The target was a DUF7736 domain-containing protein from Enterococcus: MTDQEKVIFSAYTSIYISSNISAMHEYIESKIKRTLFSHELIDPEVQKEIREKVSSDYNKIDVTERKKVERALYE

The starting binder was this nanobody, numbered sequentially along the chain: QVQLQESGGGLVQAGGSLRLSCAASGSSSIFYEMGWYRQAPGKQRELVAHSNIRGRTAYADSVKGRFTISRDNAKNTVYLQMNSLKPEDTAVYYCNAVRMRGLLSMVDYWGQGTQVTVSS

This is the structural model for those sequences.
Amino acid sequence: MTDQEKVIFSAYTSIYISSNISAMHEYIESKIKRTLFSHELIDPEVQKEIREKVSSDYNKIDVTERKKVERALYE
Amino acid sequence: QVQLQESGGGLVQAGGSLRLSCAASGSSSIFYEMGWYRQAPGKQRELVAHSNIRGRTAYADSVKGRFTISRDNAKNTVYLQMNSLKPEDTAVYYCNAVRMRGLLSMVDYWGQGTQVTVSS
Repeated sequence: MTDQEKVIFSAYTSIYISSNISAMHEYIESKIKRTLFSHELIDPEVQKEIREKVSSDYNKIDVTERKKVERALYE
Repeated sequence: QVQLQESGGGLVQAGGSLRLSCAASGSSSIFYEMGWYRQAPGKQRELVAHSNIRGRTAYADSVKGRFTISRDNAKNTVYLQMNSLKPEDTAVYYCNAVRMRGLLSMVDYWGQGTQVTVSS
């Protein structure tokens, strides 16, 4: 998984695997087109909006790689 | 252990200015967010200003145009420039820093506070 794919995965899943929090924040703001602060990132309605706006990019990540990370989380 | 130390508070006449500083120690990482809150006697603590990891800012309506927040990430320090002070700005001012942890959980750190008193 590339660094950018880690950013996309982190934004979609709310599971931080990116080493660059600033890049992840920038990506999220670019997708929702507004400034975010910490209290908004924990808001379920904002999290749903982020998933919706990121889903196209998330679905382009190799399915095998996505499943591998998801299964590691449940083991 | 993360510690936040405020400085720059004091007594000032209405129309005056103060600059608050808050230095963070015990962490080499940049905080996700840093900001200033205030609490006047008998009132709830309220947001004054905060700055996110991208340097974007937001302010309480009561201080817009008079107060400016800034960050120096190299020093893990946040500042609040307070101009055109009014008696209603009298409060204890608290520094806040936010760290992101895995699963988008947040940890808040708070300073001990610095008194700002604005006399008429």

All structures and binding changes described here were predicted by a model, not measured.

The first variant was S51A/M100A. In the binder, S51 of CDR2 only grazed target F37, while M100 of CDR3 lay against target I21 and M24. With both alanines, the complex was predicted to be far less stable than the starting one. No reliable pose emerged, so the lost methionine packing was only a plausible cause, and the starting design remained the running best.

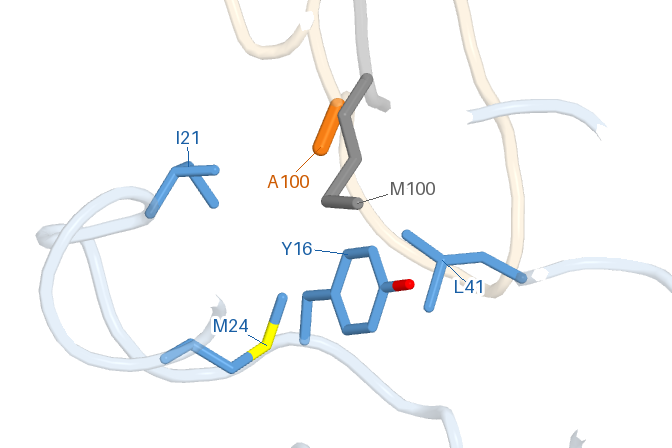
M100A beside target I21 and M24, with the old side chain gray, the new one orange and target residues blue. Throughout, dashed lines are the polar contacts of just the one model drawn; the description keeps to bonds found in a majority of the models.

L103Y/L104F changed two adjacent CDR3 leucines. L103 had rested on target I15, and L104 on target S14, with which it shared a backbone hydrogen bond. When the aromatic pair was introduced, predicted binding improved, making this the running best. F104 lost that hydrogen bond but packed against target Y16 as well as S14, whereas Y103 found no consistent partner. The broader surface of phenylalanine may have helped, although neither substitution was tested alone.

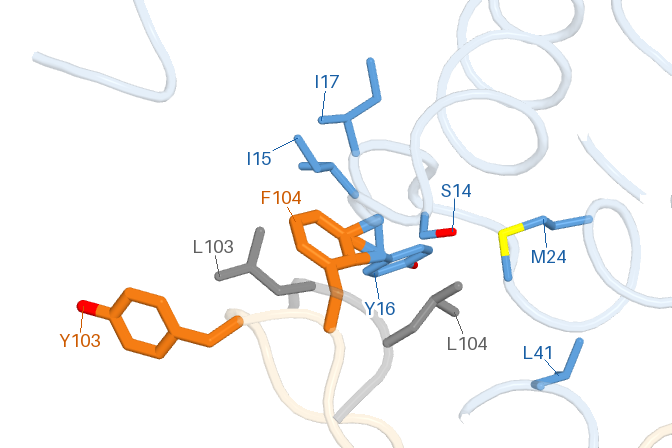
L103Y/L104F near target S14, I15 and Y16.

Next came Y32Q/F104Y. Y32, in CDR1, had contacted target I21, H25, S38 and L41 and hydrogen-bonded to H25, while F104 lay on target S14 and Y16. The binder bearing this pair fell far below the running best in the prediction and could not be placed with confidence. Glutamine probably could not replace such a well-surrounded ring, though the added hydroxyl at 104 might also have hurt.

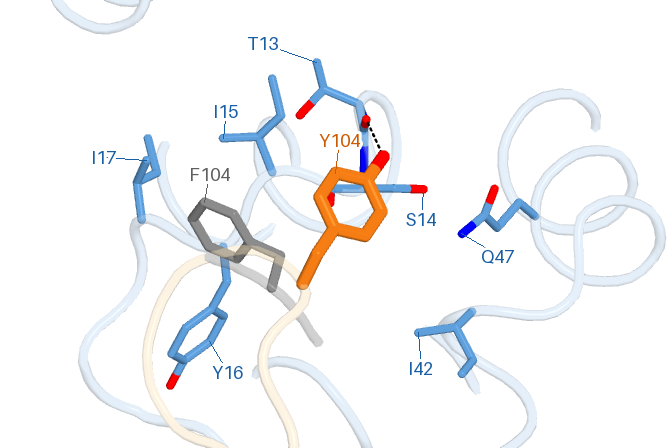
F104Y with target S14, Y16 and their neighbours.

R56N/F104Y combined the same change to the ring on target S14 and Y16 with one in CDR2. There R56 had formed salt bridges to target E26 and E29 and leaned on T35. The modelled complex was much less stable, with no dependable pose. Asparagine lacks the charge and reach for those bridges, but F104Y, shared with the previous variant, was an equally reasonable suspect.

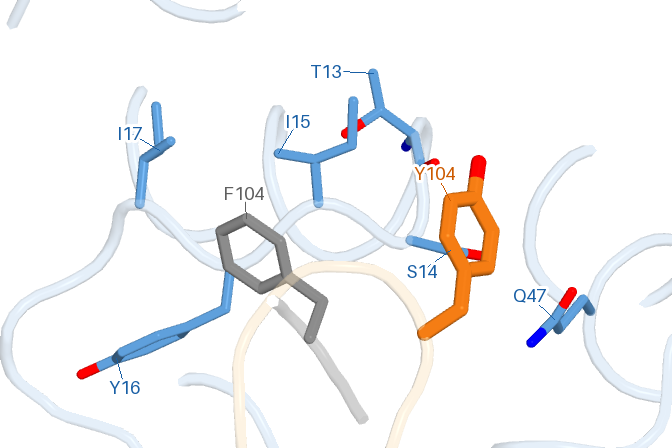
F104Y laid onto the earlier design's pose, beside target S14 and Y16.

S51R/F104V enlarged the binder serine that brushed target F37 and shortened the side chain on target S14 and Y16. With these substitutions, binding was expected to weaken sharply. The binder's placement was too uncertain to show why. Arginine might have crowded CDR2, or valine might have been too short to pack as leucine and phenylalanine had.

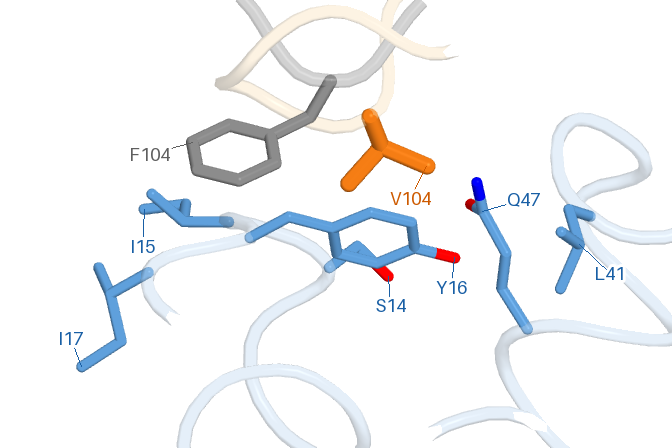
F104V near target S14, I15 and Y16.

In T57I/M106K, the original T57 of CDR2 had scarcely reached target F37, and M106 of CDR3 had sat against target S38 and L41. This binder outperformed the running best in the prediction and took its place. I57 remained marginal, while K106 packed on target S38 and I42.

The interface also rearranged. Binder Y32 left target I21 for F37 and traded its hydrogen bond to target H25 for one to the L36 backbone. Binder N52 switched a hydrogen bond from target H25 to T35, R56 now paired with target E40, and Y103 settled against the target around M24 and H25. I suspect this reseating mattered more than either new side chain's own contacts, though which substitution caused it was unclear.

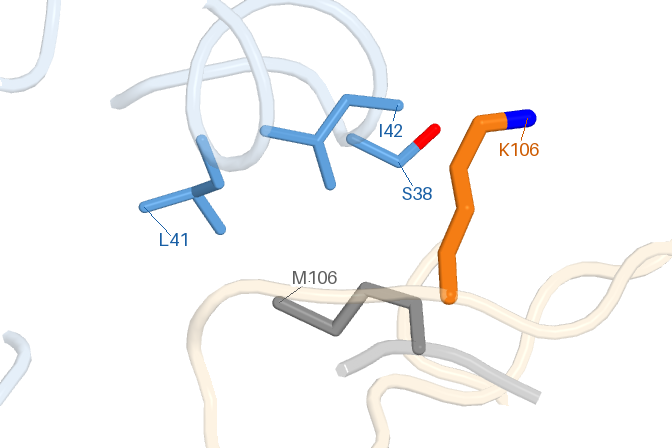
M106K beside target S38, L41 and I42.

R56N/Y103L was made on this new background. R56 had been packing on target T35 and F37, hydrogen-bonding to the T35 backbone and forming the salt bridge to E40. Y103 had nestled among target Y16, I21, M24, H25, I28 and L41, hydrogen-bonded to both the backbone and side chain of H25. The resulting complex was computed to be far less stable. N56 still contacted target T35 and F37 but lost the salt bridge. L103 kept much of the packing and made a backbone hydrogen bond to target Y16, yet lost the bonds to H25. Packing apparently could not make up for the original polar contacts at one or both sites.

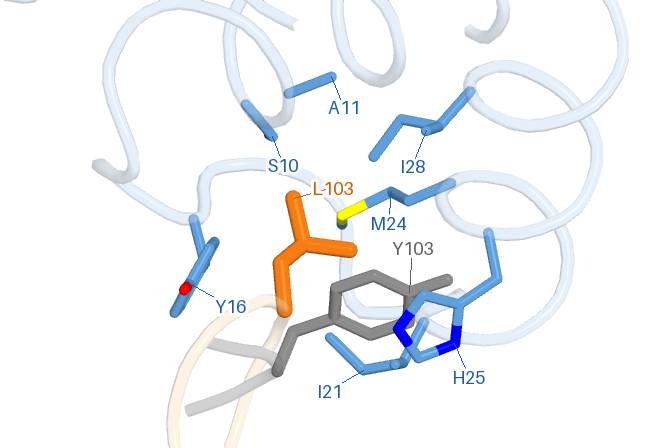
Y103L among target A11, Y16, M24, H25 and I28.

I53H/Y103N replaced the same enclosed tyrosine, along with a CDR2 isoleucine that just brushed target H25. Once these were introduced, predicted binding weakened. H53 gained a hydrogen bond to target E29, but N103 only skimmed target S14, I15 and Y16. Losing the ring was the likelier cost, perhaps cushioned by new contacts such as a backbone hydrogen bond between binder G102 and target Y16.

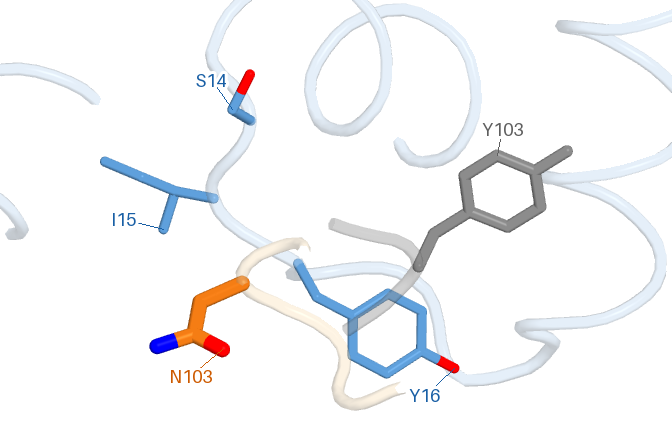
Y103N near target S14, I15 and Y16, with the old binder laid onto the new pose.

A58Y/K106N altered a CDR2 alanine resting on target F37 and the lysine lying along target S38 and I42. The modelled binder did far worse than the running best. Y58 still touched target F37, while N106 exchanged the lysine's packing for a hydrogen bond to the target S38 backbone. Binder Y103 also lost its bond to the target H25 backbone. Either extra bulk at 58 or a short polar residue at 106 could have disturbed the fit.

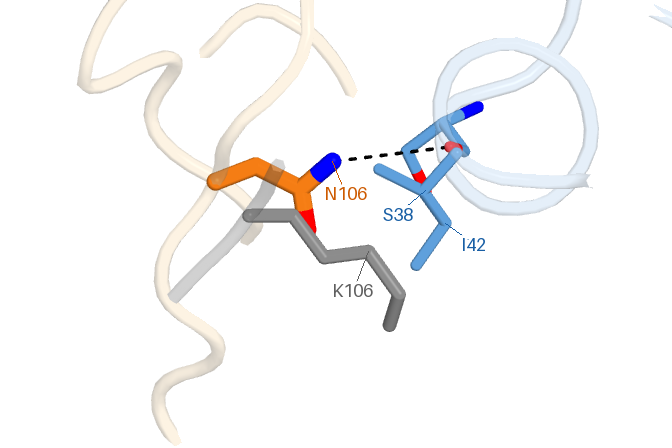
K106N with target S38 and I42.

H50W/F104Q followed. H50 of CDR2 had also packed against target F37, and F104 by now contacted target S10, S14 and M24. This pair made the predicted complex much less stable and left no trustworthy pose. Tryptophan may have been too large beside target F37, or glutamine too polar to stand in for phenylalanine.

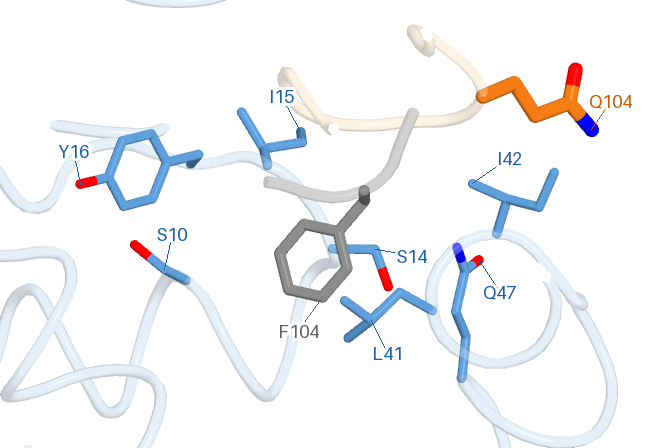
F104Q laid onto the earlier design's pose, near target S10, S14 and Y16.

R54K/K106I changed a CDR2 arginine that touched target H25 and T35 and formed a salt bridge with E29, together with the lysine on target S38 and I42. With both in place, predicted binding stayed about the same, and the running best was kept. K54 preserved the salt bridge, and I106 packed on the same residues as the lysine. This suggested that either positive side chain could serve at 54, and that position 106 depended more on aliphatic surface than on charge.

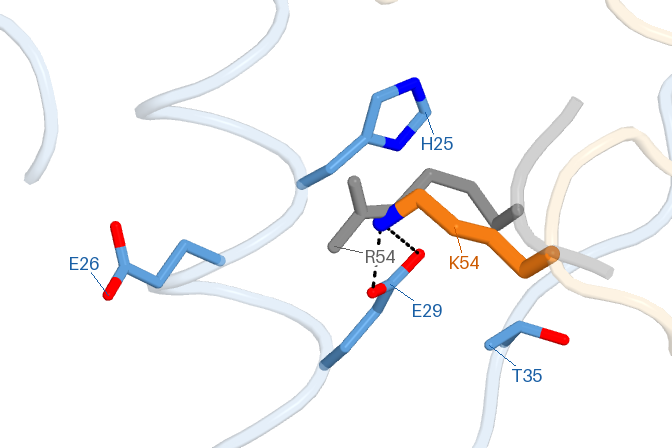
R54K beside target H25, E26, E29 and T35.

In N52R/V98I, the CDR2 asparagine had hydrogen-bonded to target T35 and the L36 backbone, and the CDR3 valine had touched target S38. The binder bearing both was predicted to trail the running best by a wide margin. No convincing pose was found, but a long arginine would probably struggle to reproduce the asparagine's close hydrogen bonds. A cost from V98I could not be excluded.

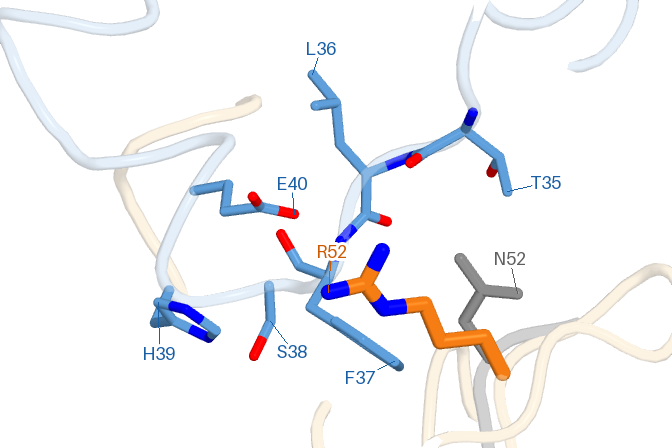
N52R laid onto the earlier design's pose, along target T35, L36 and F37.

H50L/F104K returned to the histidine on target F37 and the phenylalanine on target S10, S14 and M24. The complex was expected to be far less stable. L50 kept contact with target F37, while K104 lay against target S14 and Q47, close to the target's R51. Charge repulsion and lost packing on target M24 offered a likely explanation, though H50L may have contributed.

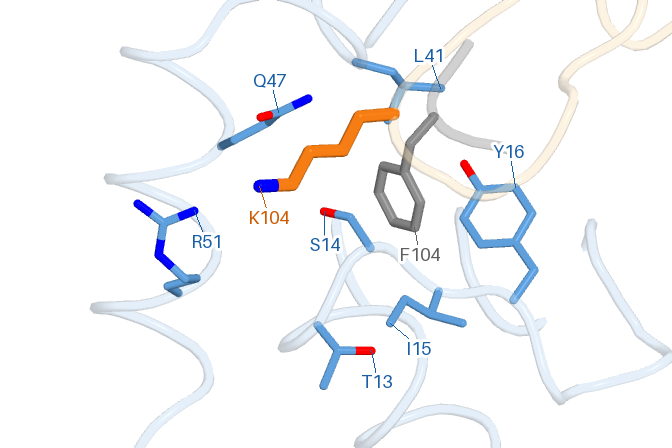
F104K near target S14, Q47 and R51.

R56Y/V98I replaced the arginine spanning target T35, F37 and E40 and the valine against target S38. On introducing this pair, computed binding weakened greatly, and the pose was uncertain. Tyrosine could not have supplied the salt bridge, but V98I had also appeared in an earlier steep loss, so the cause remained ambiguous.

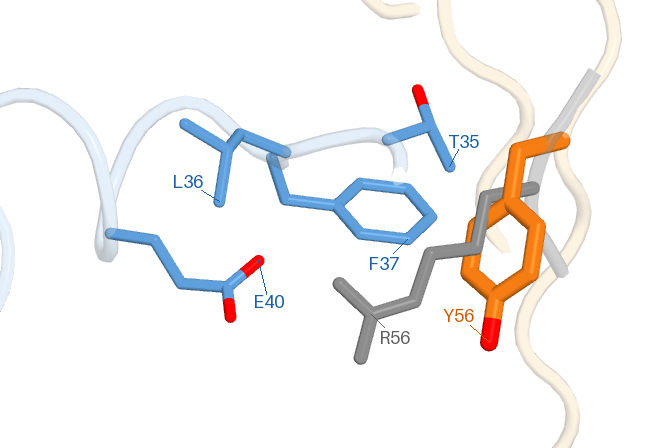
R56Y beside target T35, F37 and E40.

I53F/R56F put phenylalanines in place of the isoleucine at the edge of target H25 and the arginine paired with target E40. This binder greatly underperformed the running best in the model. F53 packed on target H25, but F56 retained only packing on target T35, and binder N52 lost its bond to the target L36 backbone. Added hydrophobic surface seemed a poor exchange for that polar network.

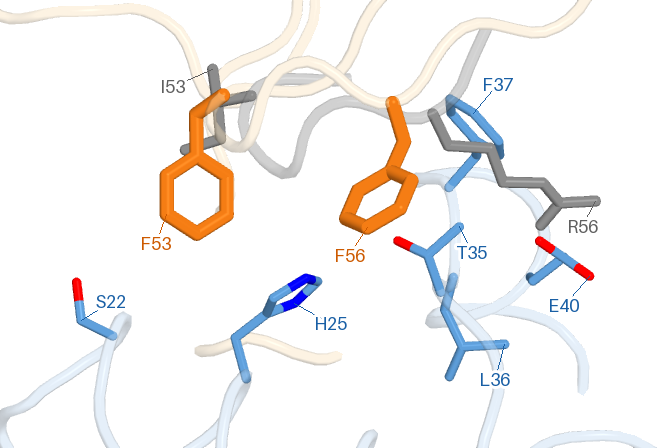
I53F/R56F with target H25, T35, F37 and E40.

R56S/V98Q again changed the arginine on target T35, F37 and E40 and the valine on target S38. With these polar replacements, the predicted complex was far less stable and had no well-defined pose. Serine's short, neutral side chain fitted the pattern of the other losses at 56, although its effect could not be separated from that of V98Q.

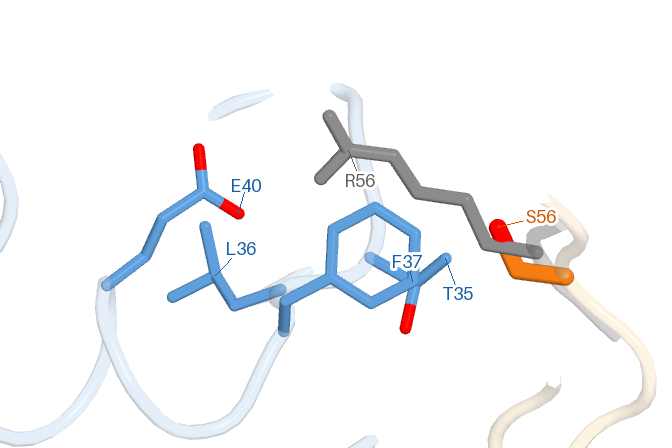
R56S laid onto the earlier design's pose, near target T35, F37 and E40.

The best design overall carried T57I/L103Y/L104F/M106K. It was predicted to bind far better than the start, with moderate confidence in its interface.

Its sequence was: QVQLQESGGGLVQAGGSLRLSCAASGSSSIFYEMGWYRQAPGKQRELVAHSNIRGRIAYADSVKGRFTISRDNAKNTVYLQMNSLKPEDTAVYYCNAVRMRGYFSKVDYWGQGTQVTVSS

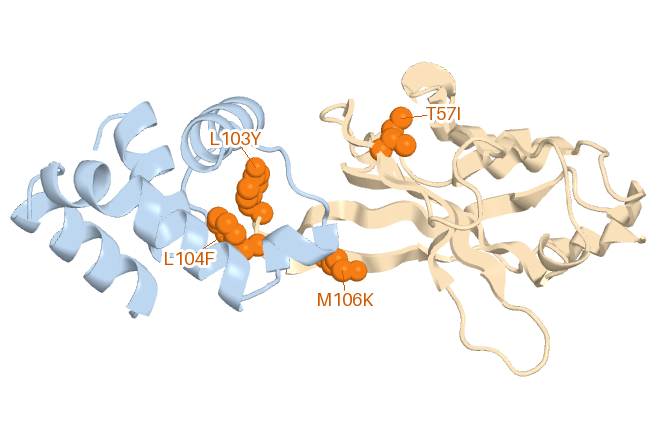
The whole final complex, with the target pale blue, the binder pale orange and side chains that differ from the start as orange spheres.

Because substitutions always came in pairs, preferences at single positions remained inferences. In the binder's CDR3, the predictions favored a tyrosine at 103, able to pack among target Y16, I21, M24, I28 and L41 while hydrogen-bonding to H25. They also favored phenylalanine at 104 against target S14 and M24, and a side chain with aliphatic surface, such as lysine or isoleucine, at 106 against target S38 and I42.

In CDR2, they favored a positive charge at 54 for target E29, arginine at 56 for target E40 and the T35 backbone, and a compact hydrogen-bonding residue at 52. Binder Y32, E33, H50 and A58 completed the surface around target F37 and S38, although E33 was never varied. The changes to avoid, on these predictions, were neutral replacements for R56, removal of the rings at 32 or 103, added bulk at 50, 52, 58 or 98, and small, polar or positively charged side chains at 104.